# Reading the interface between a minibinder and a MoaD/ThiS protein

The target is a MoaD/ThiS family protein from a Clostridia bacterium, a member of a family of small sulfur carriers. Its binding site is a stretch of strands and neighboring loops, where hydrophobic side chains lie among charged ones.

Target sequence: MACFYYSLKTYSAEGSFNIEGKLVLPVQDITLEDFLKEISKKLGEDLNLVSADHGDHLILVNKMRVDWEREKKMLLFDGDQLVWIAPPFGG

Starting binder, a helical chain of 92 residues: HLPGESPEERRRRQIINLIILIFGPLIQIRKTRKELRAAREAGEAAREAVRRETVLLARLKRLANALERLLGNDGDEDTRAILAWAMDTVAQ

Co-folded model of the target and the binder:
Amino acid sequence: MACFYYSLKTYSAEGSFNIEGKLVLPVQDITLEDFLKEISKKLGEDLNLVSADHGDHLILVNKMRVDWEREKKMLLFDGDQLVWIAPPFGG
Amino acid sequence: HLPGESPEERRRRQIINLIILIFGPLIQIRKTRKELRAAREAGEAAREAVRRETVLLARLKRLANALERLLGNDGDEDTRAILAWAMDTVAQ
């Protein structure tokens, strides 16, 4: 079992919106792209709601910015933290 | 300006507005750089993309500098990460 943390954020004229949580999964590791799929399953939401191009998002793994196109298959381990900031609505 | 808005509420609103404005050039610069990589063997398309990139980088630099001044030594980790992304993009 491993515990993974996430923060999903976006901005609008009305302020910032943030959803935080964790997933406990029966694995030792998970790819970034698969972790996003697991978050979507838990929340019942499509993480592409603002933009279909994940490269338009600011992605931090353990406070370090990562490039989606190059690192979507990178492994996350127990205790790792994802921050996922979507582009603002309408823009 | 909103009636009855405190100076702190105005500062928070200005920070959010700059974040919103920063995402535009960040996204467009990324797409322009992809076009440059694809077009570098086509010469003339590359020159047009370089001119567009130059304009976008200047705009992003102005926005990032404004955000940095508003933040000072403050700002949450996410806002600081957005600023760092913008500064890194300008430096490339």

Binder helices 1 and 3 cover a patch formed by the target's Y11, L58, L60, I85, P87 and P88, and form salt bridges around it. Nothing here is measured: every structure and outcome is a computed prediction.

Each step mutates the template, meaning the best design so far, and is compared with it. Mutations are always in the binder.

## Step 1: Positions 16, 23, 30 and 81

The mutations are I16→V, F23→L, R30→K and A81→Q. In the template, I16 touches target Y11 and G15, F23 rests on target P87 and P88, and A81 meets target L60. R30 pairs with target D53 and D56 and hydrogen-bonds to the G55 backbone.

My read on this set is a probable loss in predicted affinity, so the template stays. No reliable pose emerges, and the blame cannot be assigned to any one mutation.

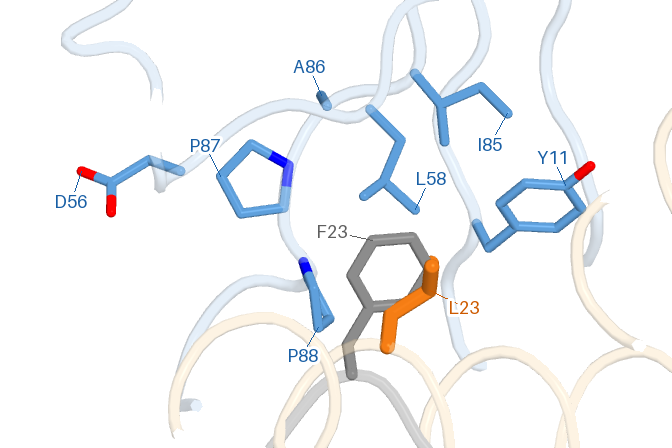
F23→L near target L58, P87 and P88, with the old side chain gray, the new one orange and target residues blue. The close-ups each come from a single predicted structure, whose polar contacts are dashed; the text follows the consensus of the predictions, so the two can differ.

## Step 2: Position 23

F23→W enlarges the ring that lies against target P87 and P88.

For this variant, the predicted strength of binding holds about steady, and the template is unchanged. Tryptophan keeps both prolines, adds target H57, L58, I85 and A86, and hydrogen-bonds to the D56 backbone. Meanwhile, binder D76 loses its salt bridge to target K9 and binder D78 stops packing against it, which may offset the gain.

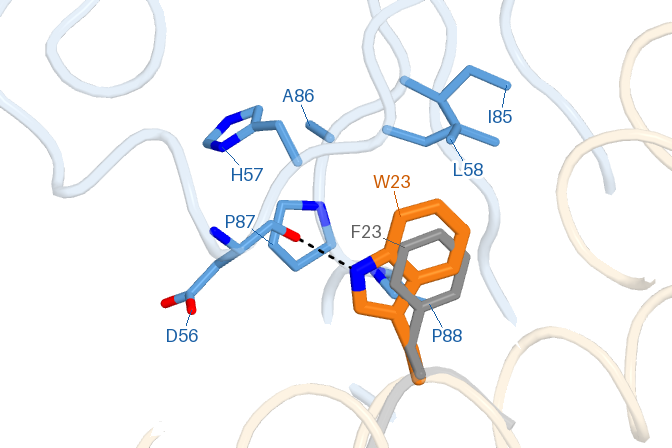
F23→W with target D56, H57, L58 and I85 through P88.

## Step 3: Position 10

R10→E reverses a charge in helix 1, at a residue with no lasting target contact.

The variant shows no predicted gain or loss and is set aside. Glutamate also stays clear of the target, so this charge probably matters little.

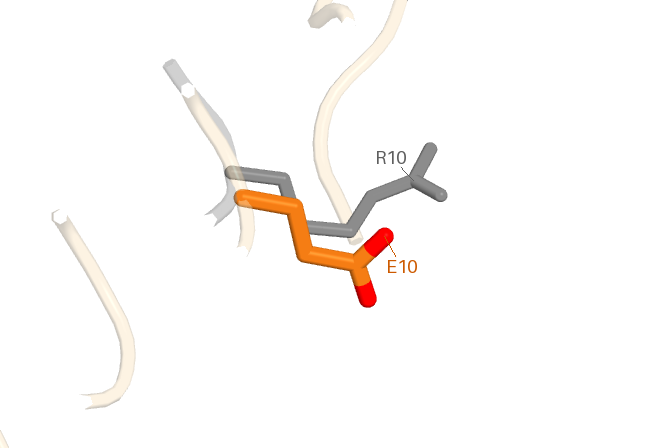
R10→E, with no target residue near enough to draw.

## Step 4: Position 23

F23→Y adds a hydroxyl to the ring that contacts target P87 and P88.

I read this as a likely loss in predicted affinity, and it is not kept. The model finds no dependable pose. Bulk alone seems an unlikely cause, since tryptophan fits; perhaps the hydroxyl points into a nonpolar spot without a hydrogen-bond partner.

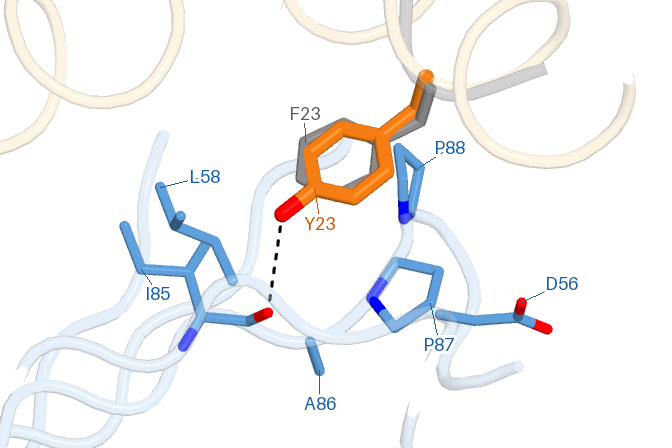
F23→Y beside target D56, L58, P87 and P88.

## Step 5: Position 31

K31→R changes a helix 1 residue that has no steady partner on the target.

Predicted binding strength persists, and the template keeps lysine. Arginine does form a salt bridge with target D56, but binder R30 already pairs with that aspartate, so another partner may add little.

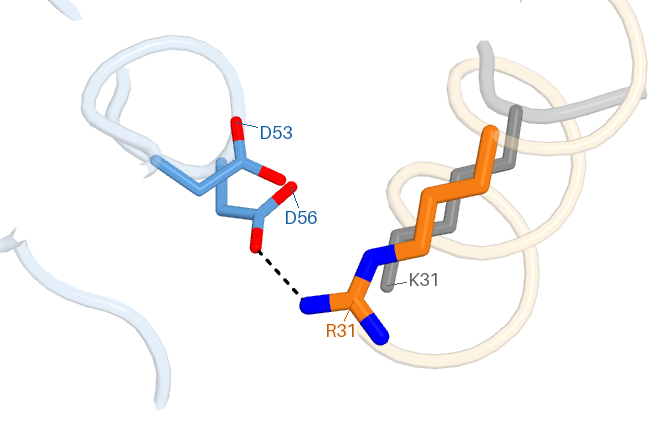
K31→R with target D53 and D56.

## Step 6: Position 42

A42→G removes a methyl group from a binder loop that makes no regular contact with the target.

This variant is a keeper, predicted to bind far better, and it becomes the template. Glycine makes no contact either, and binder D76 loses its salt bridge to target K9, so the contacts do not explain the gain. Glycine allows backbone angles that alanine disfavors, which might help the helices settle.

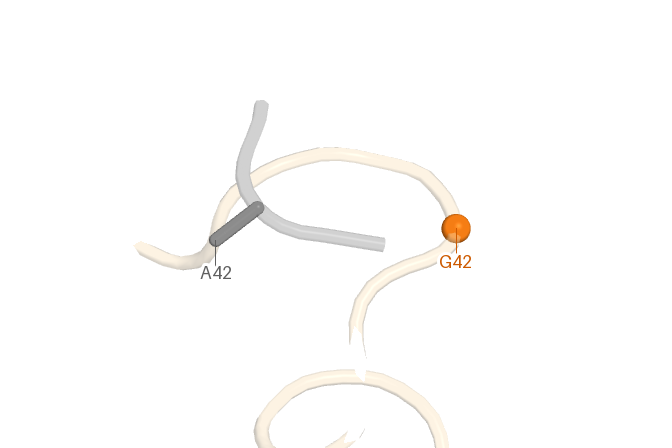
A42→G, with the old binder laid onto the new pose and no target residue close enough to show.

## Step 7: Positions 19, 30, 76 and 77

The mutations are I19→T, R30→E, D76→N and E77→R. In the new template, I19 leans on target Y11, R30 pairs with target D53, D56 and E69, D76 grazes target K9, and E77 pairs with target K63.

My read is a large loss in predicted affinity, so the set is discarded. There is no trustworthy pose. Both charge reversals would put like charges together, a plausible cause, though neither is tested alone.

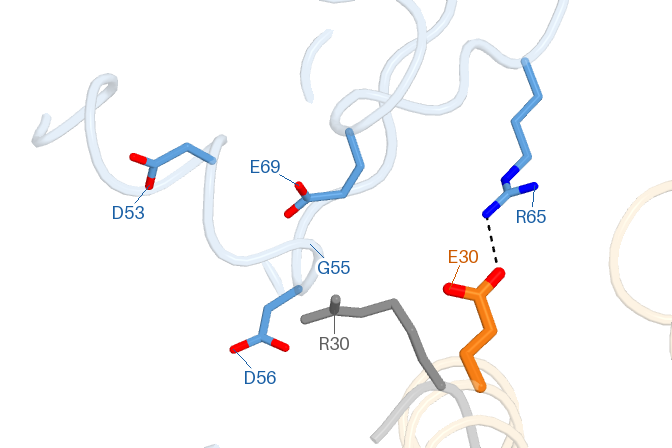
R30→E among target D53, G55, D56, R65 and E69.

## Step 8: Position 41

E41→P places proline next to binder G42, replacing a loop residue that does not engage the target.

Modelled binding strength stays much the same, and the template stands. Proline makes no steady contact, and the loop apparently tolerates its rigidity.

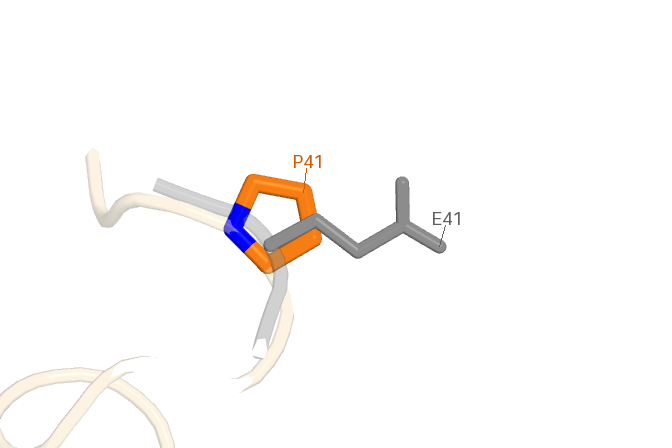
E41→P, with no target residue within drawing range.

## Step 9: Position 30

R30→S shortens the side chain that pairs with target D53, D56 and E69 and bonds to the G55 backbone.

This one is dropped, as it is predicted to bind worse. Serine only brushes target G55. The single mutation suggests that this acidic patch rewards a long, positively charged side chain.

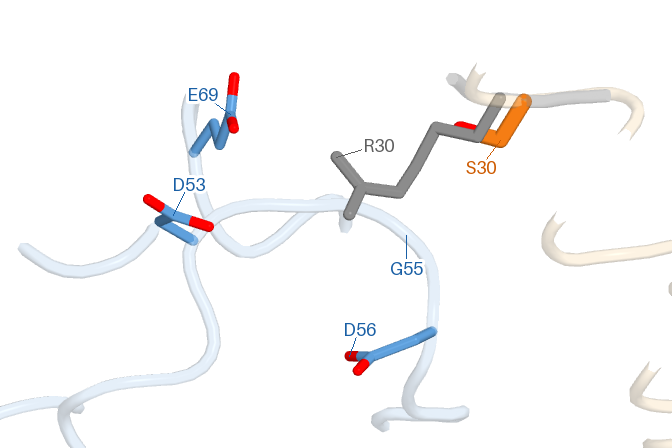
R30→S facing target D53, G55, D56 and E69.

## Step 10: Positions 31, 77, 78 and 85

The mutations are K31→L, E77→N, D78→S and W85→F. K31 skims target D56, and E77 pairs with target K63. D78 pairs with target K9 and touches target I85, while binder W85 lies across target H57, L58 and R65.

I read this as a steep fall in predicted affinity, and the template stays. No convincing pose remains. Neutralizing helix 3's partners for the target lysines while shrinking its large ring may remove too much support at once.

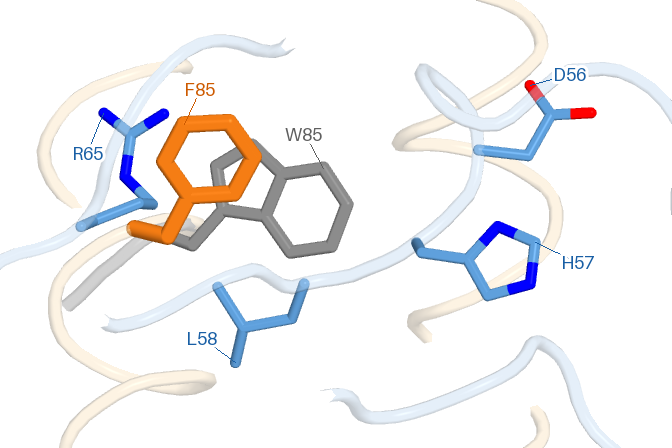
W85→F near target H57, L58 and R65, with the variant laid onto the earlier design's pose.

## Step 11: Positions 16, 78, 82 and 88

The mutations are I16→T, D78→Y, I82→L and D88→E. I16 contacts target G15, D78 meets target K9 and I85, I82 sits on target Y11 and L58, and D88 pairs with target R65.

For this variant, predicted binding strength shrinks sharply, so nothing carries forward. Binder Y78 spreads over target K9, L60, V83 and I85 but cannot form the salt bridge. Binder L82 loses target Y11, T16 just grazes target S12, and E88 keeps its pairing. The added packing may not repay these losses, whose separate costs are unknown.

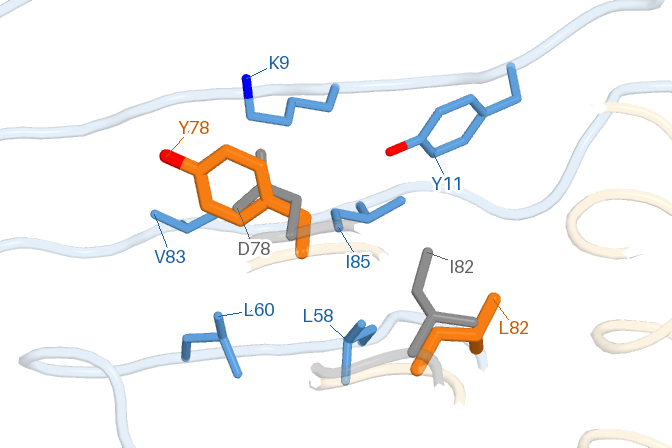
D78→Y and I82→L against target K9, Y11, L58, L60, V83 and I85.

## Step 12: Position 77

E77→D shortens an acid that both packs against and pairs with target K63.

The prediction is no gain and no loss, and glutamate stays. Aspartate keeps the salt bridge without the packing, suggesting that the extra length is dispensable.

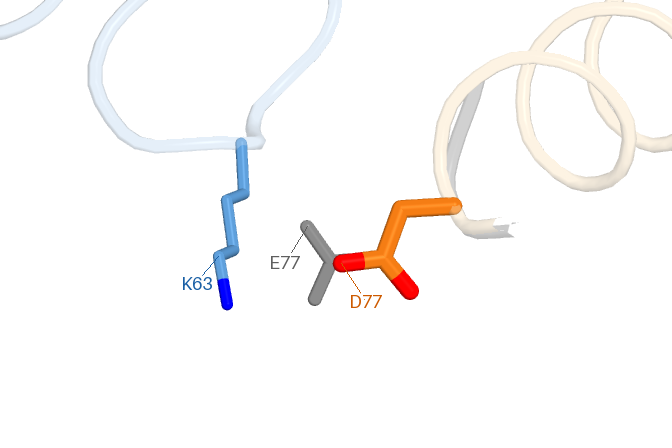
E77→D beside target K63.

## Step 13: Positions 27, 34, 73 and 85

The mutations are I27→V, K34→R, N73→D and W85→Y. I27 touches target D56 and P87, K34 pairs with target E69, and W85 covers target H57, L58 and R65. N73 has no steady contact.

My read is a probable loss in predicted affinity, and the set is rejected. Binder V27 no longer reaches target P87, and Y85 gives up target H57. Binder R34 only skirts target D53 and E69, while D73 stays out of contact. Several small losses may add up.

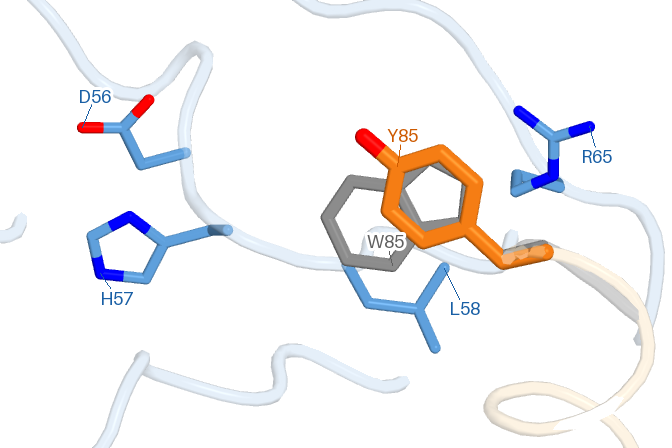
W85→Y with target D56, H57, L58 and R65.

## Step 14: Position 34

K34→S removes the helix 1 lysine that pairs with target E69.

Predicted binding strength persists, and the template is retained. Serine has no lasting contact, and binder R30 also lets go of E69. These peripheral salt bridges seem to contribute little, perhaps because water competes for the charges.

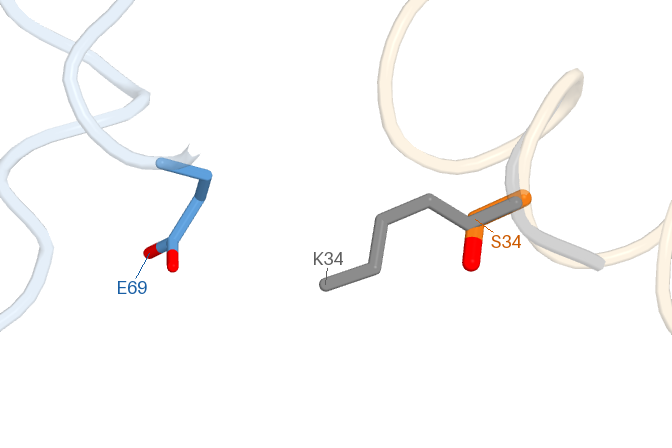
K34→S near target E69.

## Step 15: Positions 16, 19, 34 and 77

The mutations are I16→V, I19→F, K34→P and E77→L. Their original partners on the target are G15, Y11, E69 and K63, respectively.

This variant is predicted to bind about equally well and is not adopted. Binder F19 reaches target Y11, L58 and I85, and L77 lies against target L60 and K63. Binder V16 grazes target S12, and P34 makes no steady contact.

Elsewhere, binder F23 and A81 gain target L58, and binder D78 hydrogen-bonds to target Y11 as binder I82 leaves it. Broader hydrophobic packing may balance the lost salt bridges.

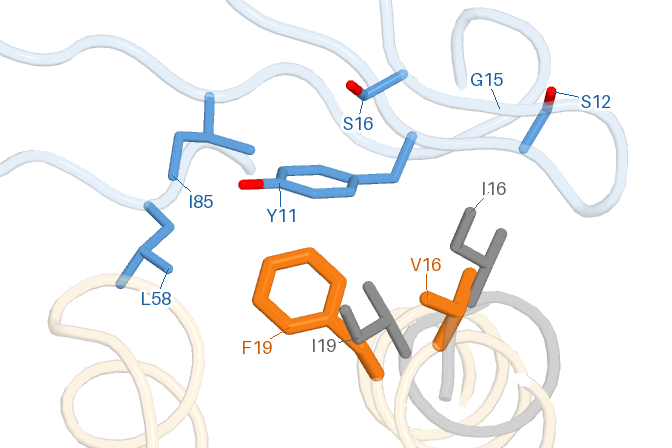
I19→F and I16→V near target Y11, S12, G15, L58 and I85.

## Step 16: Position 85

W85→D puts a small acid in place of the ring covering target H57, L58 and R65.

I read this as a large loss in predicted affinity, so tryptophan stays. Aspartate still touches target L58 and gains a salt bridge with R65, but it loses H57. Binder R30 also loses its pairings with target D53, D56 and E69. The broad ring probably steadies the whole interface in a way a charge pair cannot.

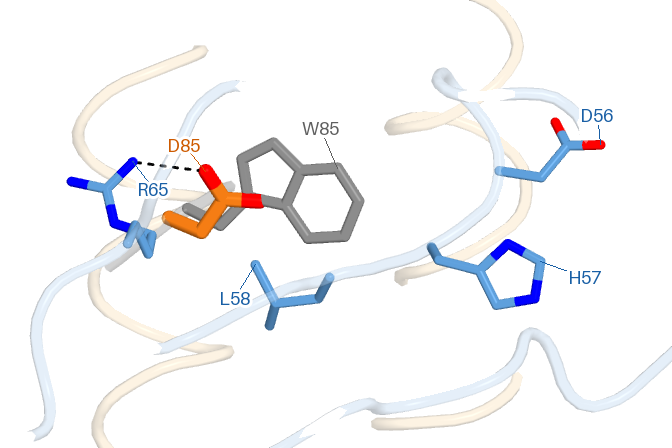
W85→D beside target D56, H57, L58 and R65.

## Step 17: Positions 16, 27, 30 and 34

The mutations are I16→W, I27→R, R30→S and K34→H. I16 meets target G15, I27 touches target D56 and P87, R30 engages the acidic patch, and K34 pairs with target E69.

For this variant, predicted binding strength drops steeply, and the template stays. No credible pose is found. R30→S is already unfavorable alone, and crowding at binder positions 16 or 27 could add to the damage.

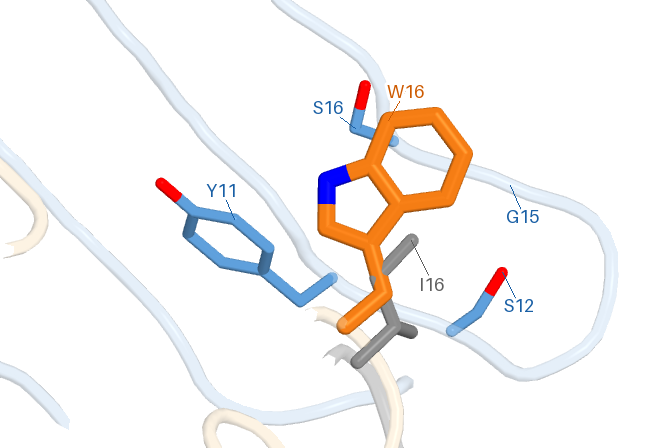
I16→W near target Y11, S12, G15 and S16.

## Step 18: Positions 12, 23, 65 and 73

The mutations are R12→E, F23→W, N65→D and N73→D. In this template, F23 rests on target I85, P87 and P88. The other three have no steady target contact.

This variant is a keeper, predicted to bind better, and it becomes the template. Binder W23 adds target L58 and A86 and hydrogen-bonds to the D56 backbone, while the new acids stay off the interface. Binder R30 trades target D53 and D56 for D67, and binder I27 loses target P87.

Tryptophan's fit is a tempting explanation, but it makes no real difference alone in step 2. The G42 background or the added negative charge may matter, so credit goes to the combination.

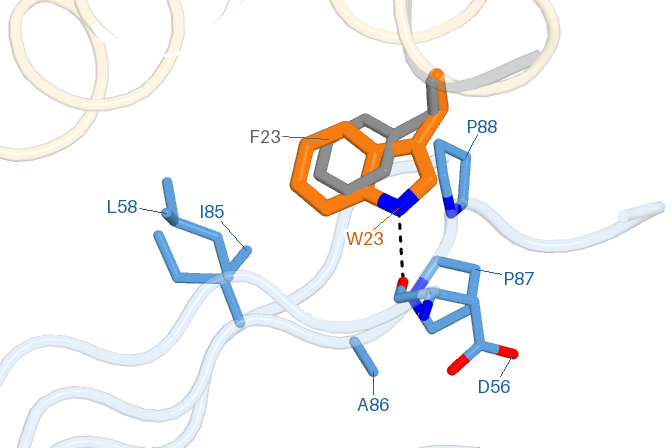
F23→W with target D56, L58 and I85 through P88.

## The resulting design

The best design carries A42→G from step 6 and R12→E, F23→W, N65→D and N73→D from step 18. It is predicted to bind far better than the start, with a confidently modelled interface.

Final sequence: HLPGESPEERRERQIINLIILIWGPLIQIRKTRKELRAAREGGEAAREAVRRETVLLARLKRLADALERLLGDDGDEDTRAILAWAMDTVAQ

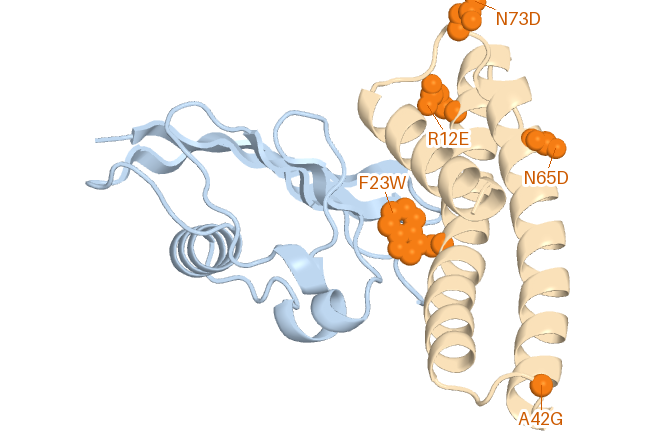
The final complex, with the target pale blue, the binder pale orange and side chains that differ from the start as orange spheres.

## What this target wants

The predictions favor a hydrophobic center with aromatic anchors: tryptophan or phenylalanine at binder position 23 against target P87 and P88, and tryptophan at binder position 85 over target L58 and R65. Binder I16, I19, I20, I27, A81 and I82 complete the packing, though none is tested alone.

Around that center, they favor arginine at binder position 30, facing the target's acidic patch. Binder acids at 77, 78 and 88 complement target K63, K9 and R65, although position 77 allows some variation and the lysine at 34 appears optional. Away from the interface, glycine at binder position 42 is strongly favored.

The predictions argue against tyrosine at 23, serine at 30, aspartate at 85, and removing or reversing several paired charges together. An extra contact or salt bridge does not by itself promise better predicted binding.